# Reviewing a nanobody interface with ClpS

The target is the ATP-dependent Clp protease adapter protein ClpS.

Target sequence: MSQKTVHDQDNALLLETGNTKVAPPPRYQVLLLNDDYTPMDFVIVVLQQFFAMDLKKATQVMLHVHTRGCGVCGFYTREVAESKVAQVNEFSRIHQHPLLCTMKQA

Starting nanobody, numbered sequentially rather than by an antibody scheme: EVQLVESGGGVVQPGGSLRLSCAASGFTLSNYDMYWYRQAAGIERELIAAILPNGITYYVDSVKGRFTISRDNSENTMYLQMNSLRAEDTGLYYCARLPPGAPLRLGSRGQPSWGQGTLVTVSS

Here is the predicted structure of the unmutated complex.
Amino acid sequence: MSQKTVHDQDNALLLETGNTKVAPPPRYQVLLLNDDYTPMDFVIVVLQQFFAMDLKKATQVMLHVHTRGCGVCGFYTREVAESKVAQVNEFSRIHQHPLLCTMKQA
Amino acid sequence: EVQLVESGGGVVQPGGSLRLSCAASGFTLSNYDMYWYRQAAGIERELIAAILPNGITYYVDSVKGRFTISRDNSENTMYLQMNSLRAEDTGLYYCARLPPGAPLRLGSRGQPSWGQGTLVTVSS
């Protein structure tokens, strides 16, 4: 009996019913953390592949992580943020890099 | 051999301007990530600006809007135009070339090639 909200598409699709007003879902920021071993070029790949950044934006975010110790990759619903974190950390492990992706409520 | 020579430092009053130069030899400057760092007395070197081979630039917040990094590939020289200088900008300014595959945080691995530095003093 709860309504589901479709995120970035129009509301042409799913339904479930109820008379409850839905508050906007909380947003989570997804972060990359600095480390002494992950190549800068790998971070650019991660930002392009998992966060849909073009080369210019990915480079700027990577340099921000380099200078400030962490950088924001995007803002998402909890479920999407969890998926991004898991995907990036798995990708990093497969390529044998210690790059850590994490999230926190915005 | 790889050499980086900084010049253009000096004494300037607050609000003033300086233009630093980094002349490179032994490599083609436009093929590498190039950086400006500064070091105040008793503090580690900090990155302040970068220019990449594709022309992308980056600035830390403390200098954004006041400093402009650029290069002249025909002269194999990088520049830092520093405007609206403040006392906290005082320090030794280094240009640096990062090695291919440099790690996200520089340390004992992936040490840059450094110049000798040029001193900038902002004082009344």
């Amino acid at each position: 009996m709860s309504q589901k909200t479709v995120h970035d598409q129009d509301n042409a699709l799913l339904l479930e019913t109820g008379n409850t007003k839905v508050a906007p879902p909380p947003r989570y920021q997804v972060l990359l953390l600095n480390d002494d071993y992950t190549p800068m070029d790998f971070v650019i790949v991660v930002l392009q592949q998992f966060f849909a950044m073009d080369l210019k934006k990915a480079t700027q975010v990577m340099l921000h992580v380099h200078t400030r110790g962490c950088g924001v990759c995007g803002f998402y619903t909890r479920e999407v943020a969890e998926s991004k974190v898991a995907q990036v950390n798995e990708f990093s492990r497969i390529h044998q890099h210690p790059l850590l992706c994490t999230m926190k409520q915005a | 051999e790889v050499q980086l020579v900084e010049s253009g430092g000096g004494v300037v009053q607050p609000g003033g301007s300086l233009r630093l130069s980094c002349a490179a030899s032994g490599f083609t400057l436009s093929n590498y990530d190039m950086y400006w760092y500064r070091q105040a007395a008793g503090i580690e070197r900090e990155l302040i600006a970068a220019i990449l081979p594709n022309g992308i630039t980056y600035y830390v917040d403390s200098v954004k809007g006041r400093f402009t990094i650029s290069r002249d590939n025909s002269e194999n020289t990088m520049y830092l135009q520093m405007n609206s200088l403040r006392a906290e900008d005082t320090g030794l300014y280094y240009c640096a070339r990062l090695p291919p595959g440099a790690p996200l945080r520089l340390g004992s691995r992936g040490q840059p090639s450094w110049g000798q530095g040029t001193l900038v003093t902002v004082s009344s």

Nothing here is measured in a lab: the structures are computed, and each effect is judged from the predicted interface.

## Across CDR2 and CDR3

The predicted effect of I56D/A102V on binding is strongly detrimental. In the starting binder, I56 of CDR2 lies against target L55, K56 and T59, while A102 of CDR3 makes a backbone hydrogen bond with target M40. The mutant has no reliable pose. Putting a charge where a hydrophobic side chain meets a helix could be costly, as could crowding the backbone bond with valine, but this pair cannot separate the two.

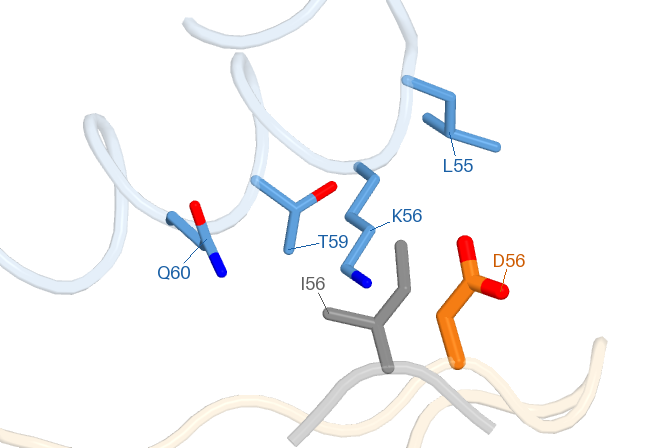
The I56D swap, with the old side chain in gray, the new one in orange, and target L55, K56, T59 and Q60 in blue. Throughout, dashed lines are the polar contacts of just the one model drawn; a bond that most other predictions lack is treated as absent in the text.

Y58I/P103M is predicted to render the binder far less potent at binding the target. Binder Y58 in CDR2 rests on target L63 and H64 and hydrogen bonds to T67, and binder P103 in CDR3 sits against target Y37. The mutant cannot be placed with confidence. Isoleucine lacks the ring and hydroxyl of tyrosine, and methionine lacks the rigidity of proline, so either swap may contribute.

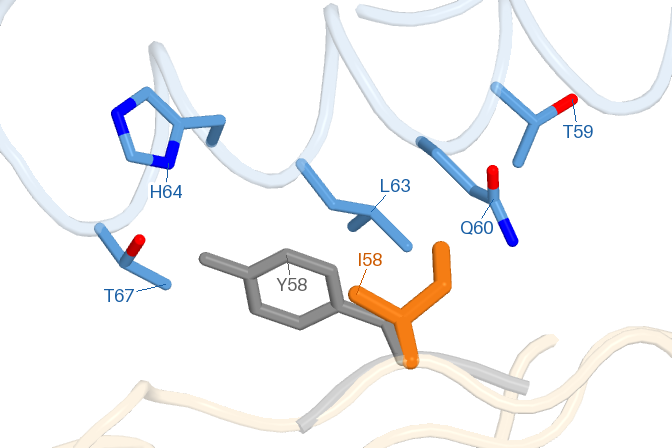
Y58I laid onto the earlier design's pose, beside target T59, Q60, L63, H64 and T67.

With L106G, the modelled hold of the binder on the target loosens. This CDR3 leucine leans on target H66, which glycine only grazes. Lost packing or a more flexible loop may account for the cost in this setting.

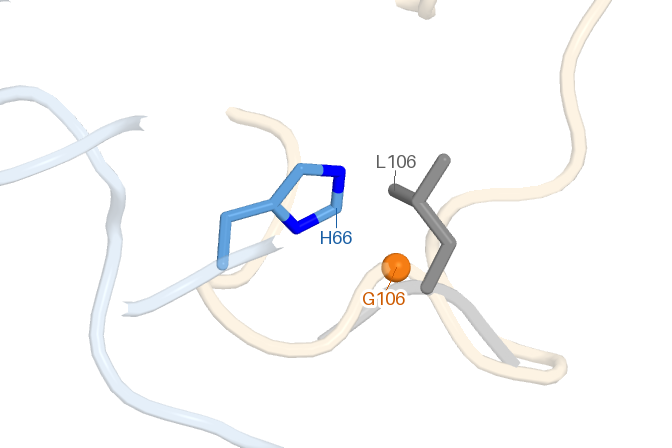
L106G next to target H66.

Once Q111G is introduced, the binder is expected to bind the target more loosely. Binder Q111 in CDR3 has no persistent contact with ClpS, yet the mutant's pose is uncertain. The contacts do not explain this, though glycine might unsettle the loop.

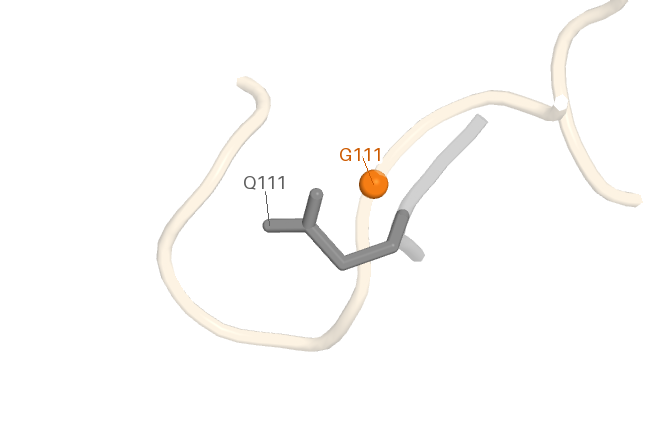
Q111G, with no target residue close enough to draw.

The computed effect of N54G/P103G on binding is severely detrimental. Binder N54 in CDR2 only brushes target L55, while binder P103 meets target Y37. No dependable pose emerges with the glycines. Added freedom in the loops could make their bound shapes harder to hold, though neither swap is isolated.

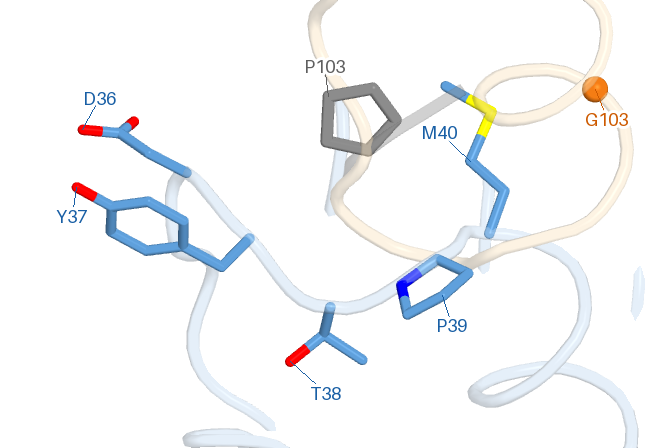
P103G laid onto the earlier design's pose, along target D36 through M40.

## The pocket around binder position 104

L104S renders the binder much less potent at binding the target in the prediction. Binder L104 in CDR3 nestles among target N34, V43, M62, V65 and H66, and its backbone hydrogen bonds to target T38 and H66. The serine mutant has no trustworthy placement. A small polar side chain probably leaves this largely hydrophobic pocket unfilled.

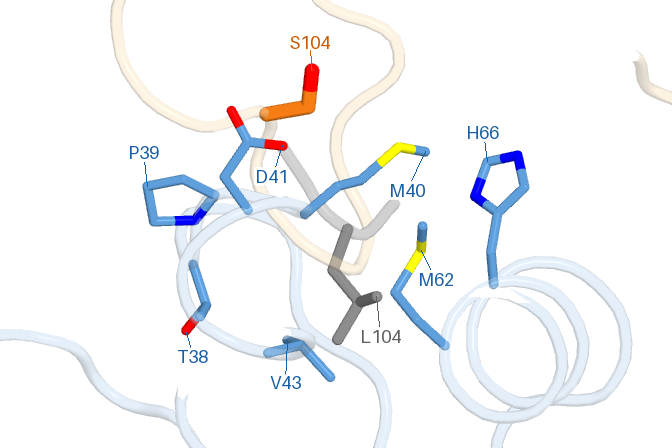
L104S laid onto the earlier design's pose, with target residues including T38, V43, M62 and H66.

With I56S/L104F, the binder's predicted hold on the target loosens sharply. Serine shortens the side chain that meets target L55, K56 and T59, and phenylalanine brings a rigid ring to the leucine's pocket. The pose is too uncertain to read new contacts. The ring may fit poorly despite being hydrophobic, but the CDR2 swap could also be responsible. The starting design remains the running best.

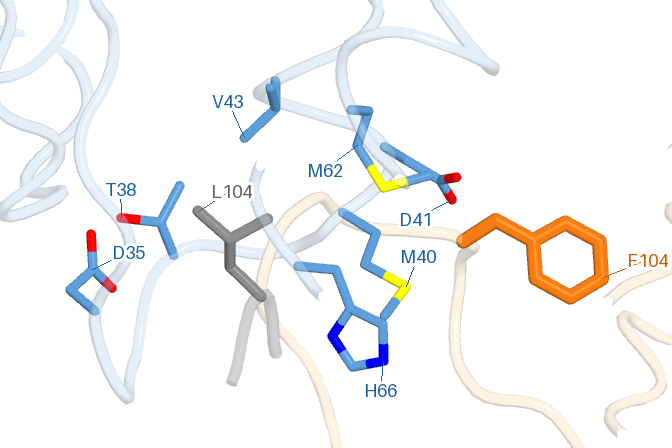
L104F laid onto the earlier design's pose, with target residues including D35, V43, M62 and H66.

## CDR2 and the target helices

Once L52H is introduced, the binder is predicted to bind the target more tightly. The original CDR2 leucine touches target T59. Histidine keeps that contact, reaches target I44 and hydrogen bonds to target D41. A ring that can both pack and donate a hydrogen bond plausibly suits this partly acidic patch.

Elsewhere, binder Y35 trades target L63 for packing and a hydrogen bond with H66, and binder N54 gains a hydrogen bond to target T59. Binder I56 and V60 lose touch with target L55 and T67, respectively. The L52H mutant becomes the running best.

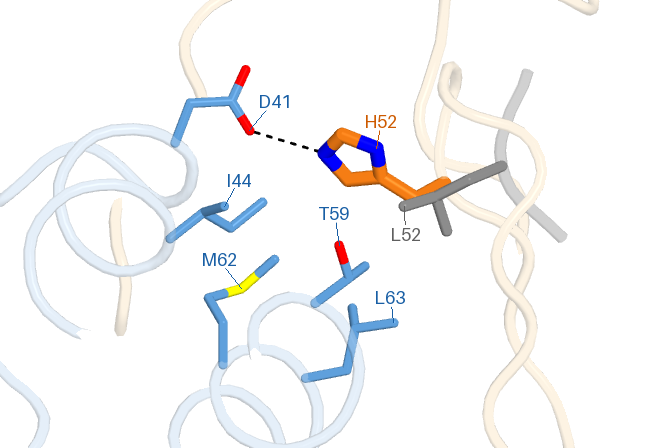
L52H among target D41, I44, T59, M62 and L63.

## CDR3 and the target stretch from N34 to M40

The predicted effect of L104T/R109Y on binding is heavily detrimental. In the running best, L104 contacts target N34, T38, V43, V65 and H66, and binder R109 lies against target Y37. The mutant gives no convincing pose. Threonine, shorter and more polar than leucine, may fill the pocket poorly, although replacing the arginine could matter too.

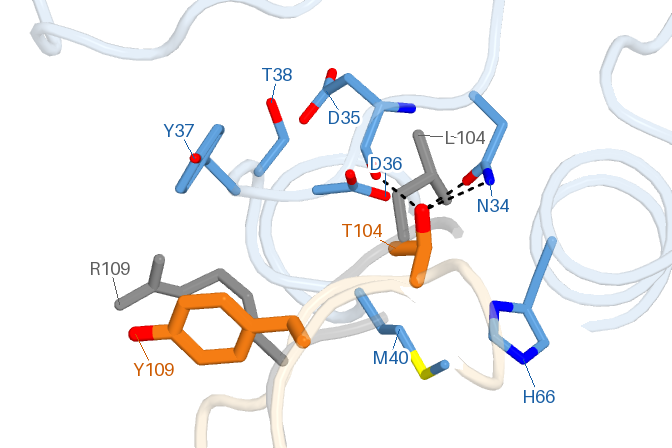
L104T/R109Y with target N34 through T38, M40 and H66.

R105L is predicted to render the binder neither more nor less potent at binding the target. The arginine forms a salt bridge with target D36 and a hydrogen bond to N34. Leucine gives up both but keeps the packing along target N34, D35 and D36 and the backbone bond to D35.

Binder A50 and L104 pick up contacts with target L63 and M62, respectively. Binder L106 loses its backbone bond to target H66 and its contact with T67, and binder S108 loses its bond to target D36. The charge at 105 appears dispensable, or its loss is offset. The swap is not carried forward.

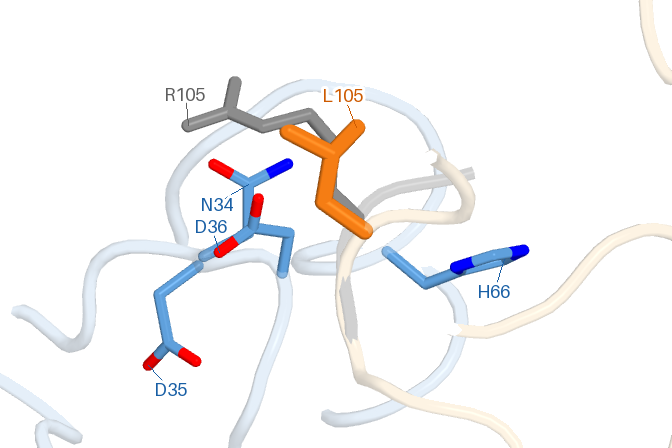
R105L beside target N34, D35, D36 and H66.

With I56R/L104M, the computed hold on the target loosens greatly. Binder I56 lies along target K56, T59 and Q60 in the running best, with binder L104 in its pocket, but the mutant's position is unresolved. Arginine might be repelled by target K56, and flexible methionine may not reproduce leucine's branched shape. Their separate costs are unknown.

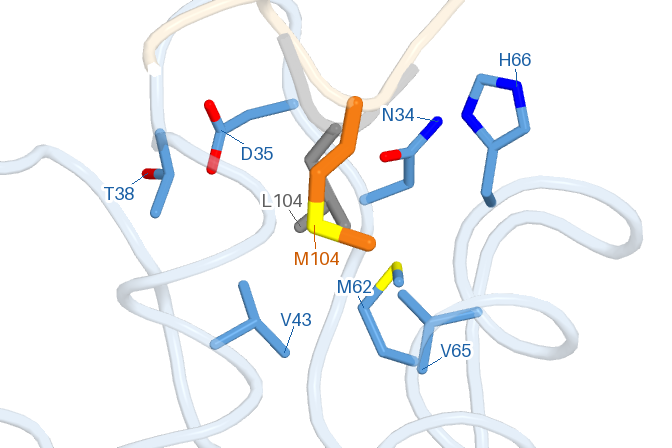
L104M with target residues including N34, T38, V43, M62, V65 and H66.

Once P100E is in place, the binder is expected to bind the target more tightly. Neither proline nor glutamate at this CDR3 position makes a lasting contact with ClpS. The mutant even sheds the backbone bond from binder L106 to target H66, that leucine's contact with target T67, and the bond from binder S108 to target D36. The contacts do not explain the gain, which might come from a change in the loop's preferred shape. P100E joins L52H in the running best.

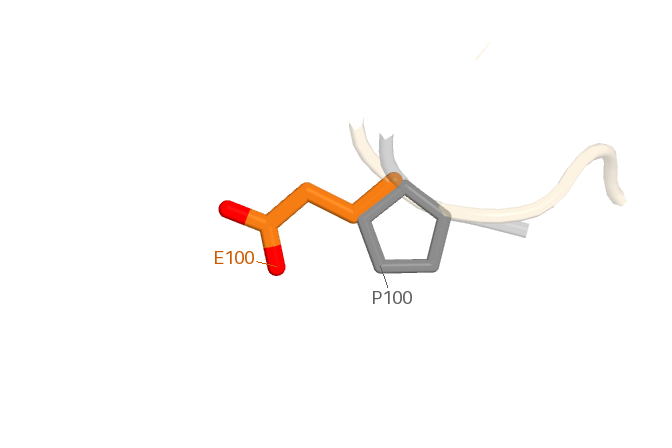
P100E, with no target residue near enough to be shown.

The modelled effect of A102V on binding is strongly detrimental. Alanine's backbone bond to target M40 disappears, valine finds no stable contact, and the pose shifts. Binder H52 leaves target D41 and I44 for M40 and M62, binder D33 meets target M40, and binder Y58 loses its hydrogen bond to target T67. The branched side chain probably prevents the close approach that the backbone bond needs. This suggests that valine could also have contributed to the I56D/A102V result. The running best keeps alanine.

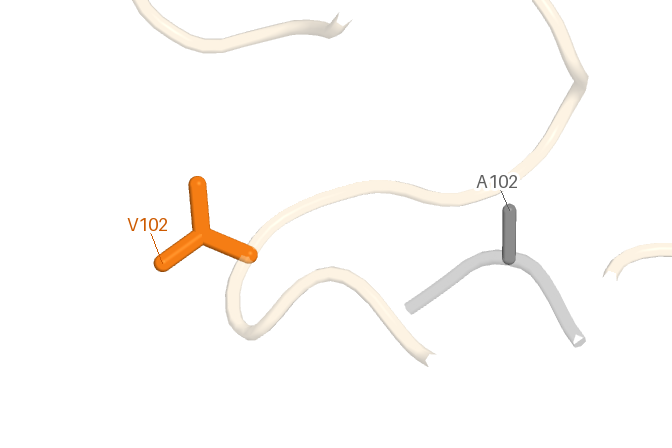
A102V with the old binder laid onto the new pose and no target residue close enough to draw.

## Around target H66

Y35T/L106G is predicted to render the binder more potent at binding the target. Both original residues touch target H66, and Y35 in CDR1 also hydrogen bonds to it. Afterward, threonine has no consistent contact, and glycine only skims target D36 and H66. Binder A50, L98 and A102 gain packing against target L63, H66 and M40, respectively, while binder Y58 loses its bond to target T67.

Smaller side chains may let their neighbors settle closer. Because L106G alone is unfavorable in the starting design, any such benefit would seem to depend on Y35T or the swaps already adopted. Y35T is not tested alone, so the credit belongs to the pair, and both enter the running best.

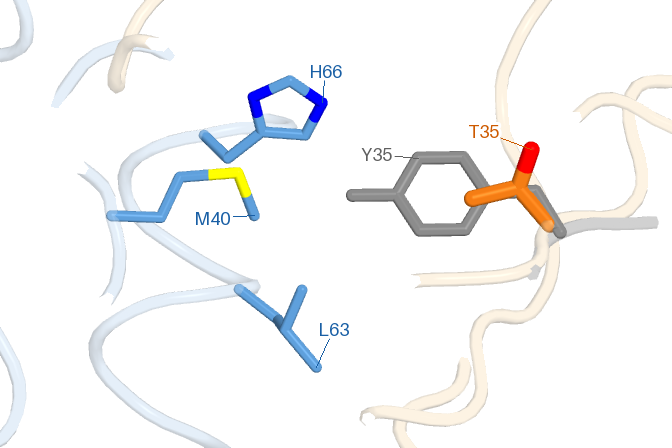
Y35T near target M40, L63 and H66.

With L98F/R109L, the predicted hold on the target loosens markedly. Phenylalanine at CDR3 position 98 touches target M40 and H66 just as leucine does. Leucine at 109 loses the arginine's contacts with target D36 and Y37, while binder R105 gains a backbone hydrogen bond to target N34. Removing a long, positive side chain beside an acidic loop is a plausible cause, but crowding by the new ring cannot be excluded. Neither swap is kept.

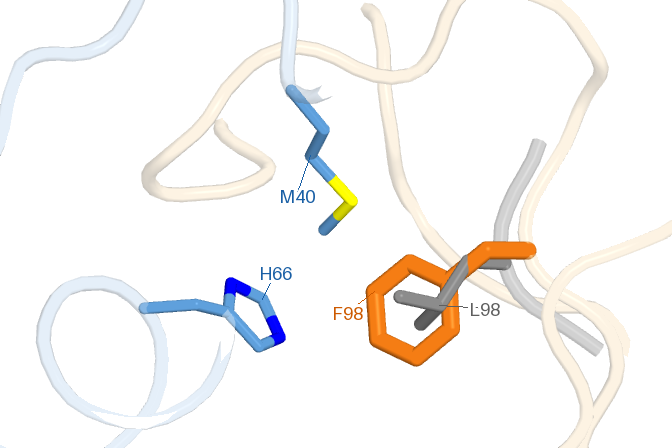
L98F beside target M40 and H66.

Once L104D is introduced, the binder is predicted to bind the target far more loosely. Leucine in the running best sits among target N34, V43, M62, V65 and H66, whereas the aspartate mutant has no credible pose. As with serine, lost hydrophobic filling is a likely cause, perhaps compounded by burying a negative charge near target D35. Leucine stays.

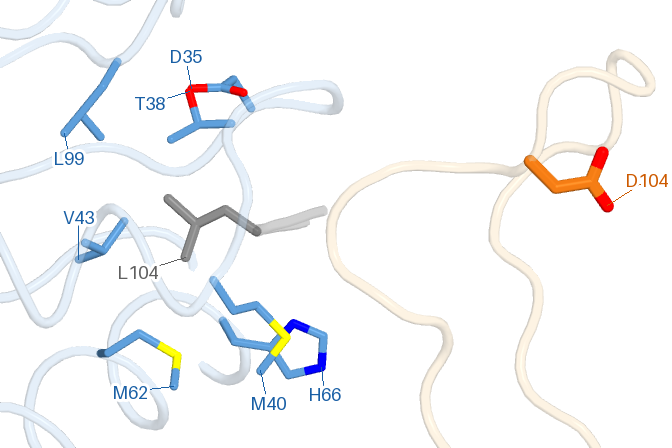
L104D laid onto the earlier design's pose, with target residues including D35, V43, M62, H66 and L99.

## The whole interface

The best design overall is Y35T/L52H/P100E/L106G. It is predicted to bind far better than the starting nanobody, and its interface is modelled with confidence.

Final sequence: EVQLVESGGGVVQPGGSLRLSCAASGFTLSNYDMTWYRQAAGIERELIAAIHPNGITYYVDSVKGRFTISRDNSENTMYLQMNSLRAEDTGLYYCARLPEGAPLRGGSRGQPSWGQGTLVTVSS

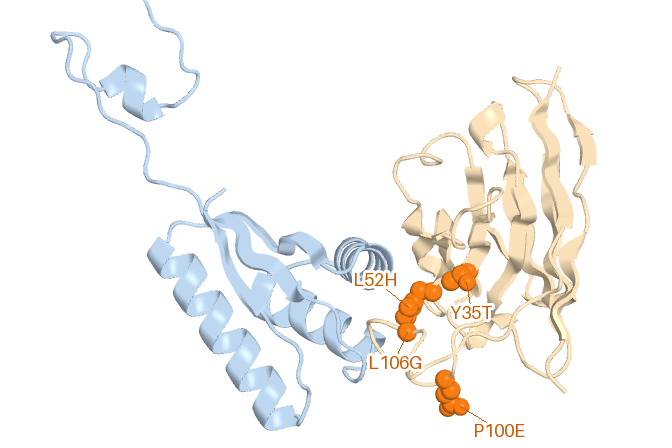
The whole final complex, with the target in pale blue, the binder in pale orange, and the side chains that differ from the start as orange spheres.

The predictions favor a CDR3 that places leucine at 104 in the pocket lined by target V43, M62, V65 and H66. Backbone hydrogen bonds from binder A102, L104 and R105 to target M40, T38 and D35 frame that fit. Position 102 favors alanine over valine, while 105 accepts either arginine or leucine. Binder P103 and R109 cover target D36 and Y37, and binder L98 meets target M40 and H66. These are worth retaining, although the evidence comes only from paired swaps.

Along the target helices, the predictions favor histidine at binder position 52, where it can pack and hydrogen bond to target D41. They also support keeping hydrophobic I56 and aromatic Y58 in the binder, again on paired evidence. Glutamate at 100 is favored without a direct contact, and the small residues at 35 and 106 are favored together.

The predictions argue most clearly against serine or aspartate at binder position 104 and valine at 102. Phenylalanine, methionine and threonine at 104 are also suspect, since each appears in a much weaker modelled double mutant. Glycine in CDR3 calls for caution: it is unfavorable at 111, and its value at 106 appears to depend on the rest of the binder.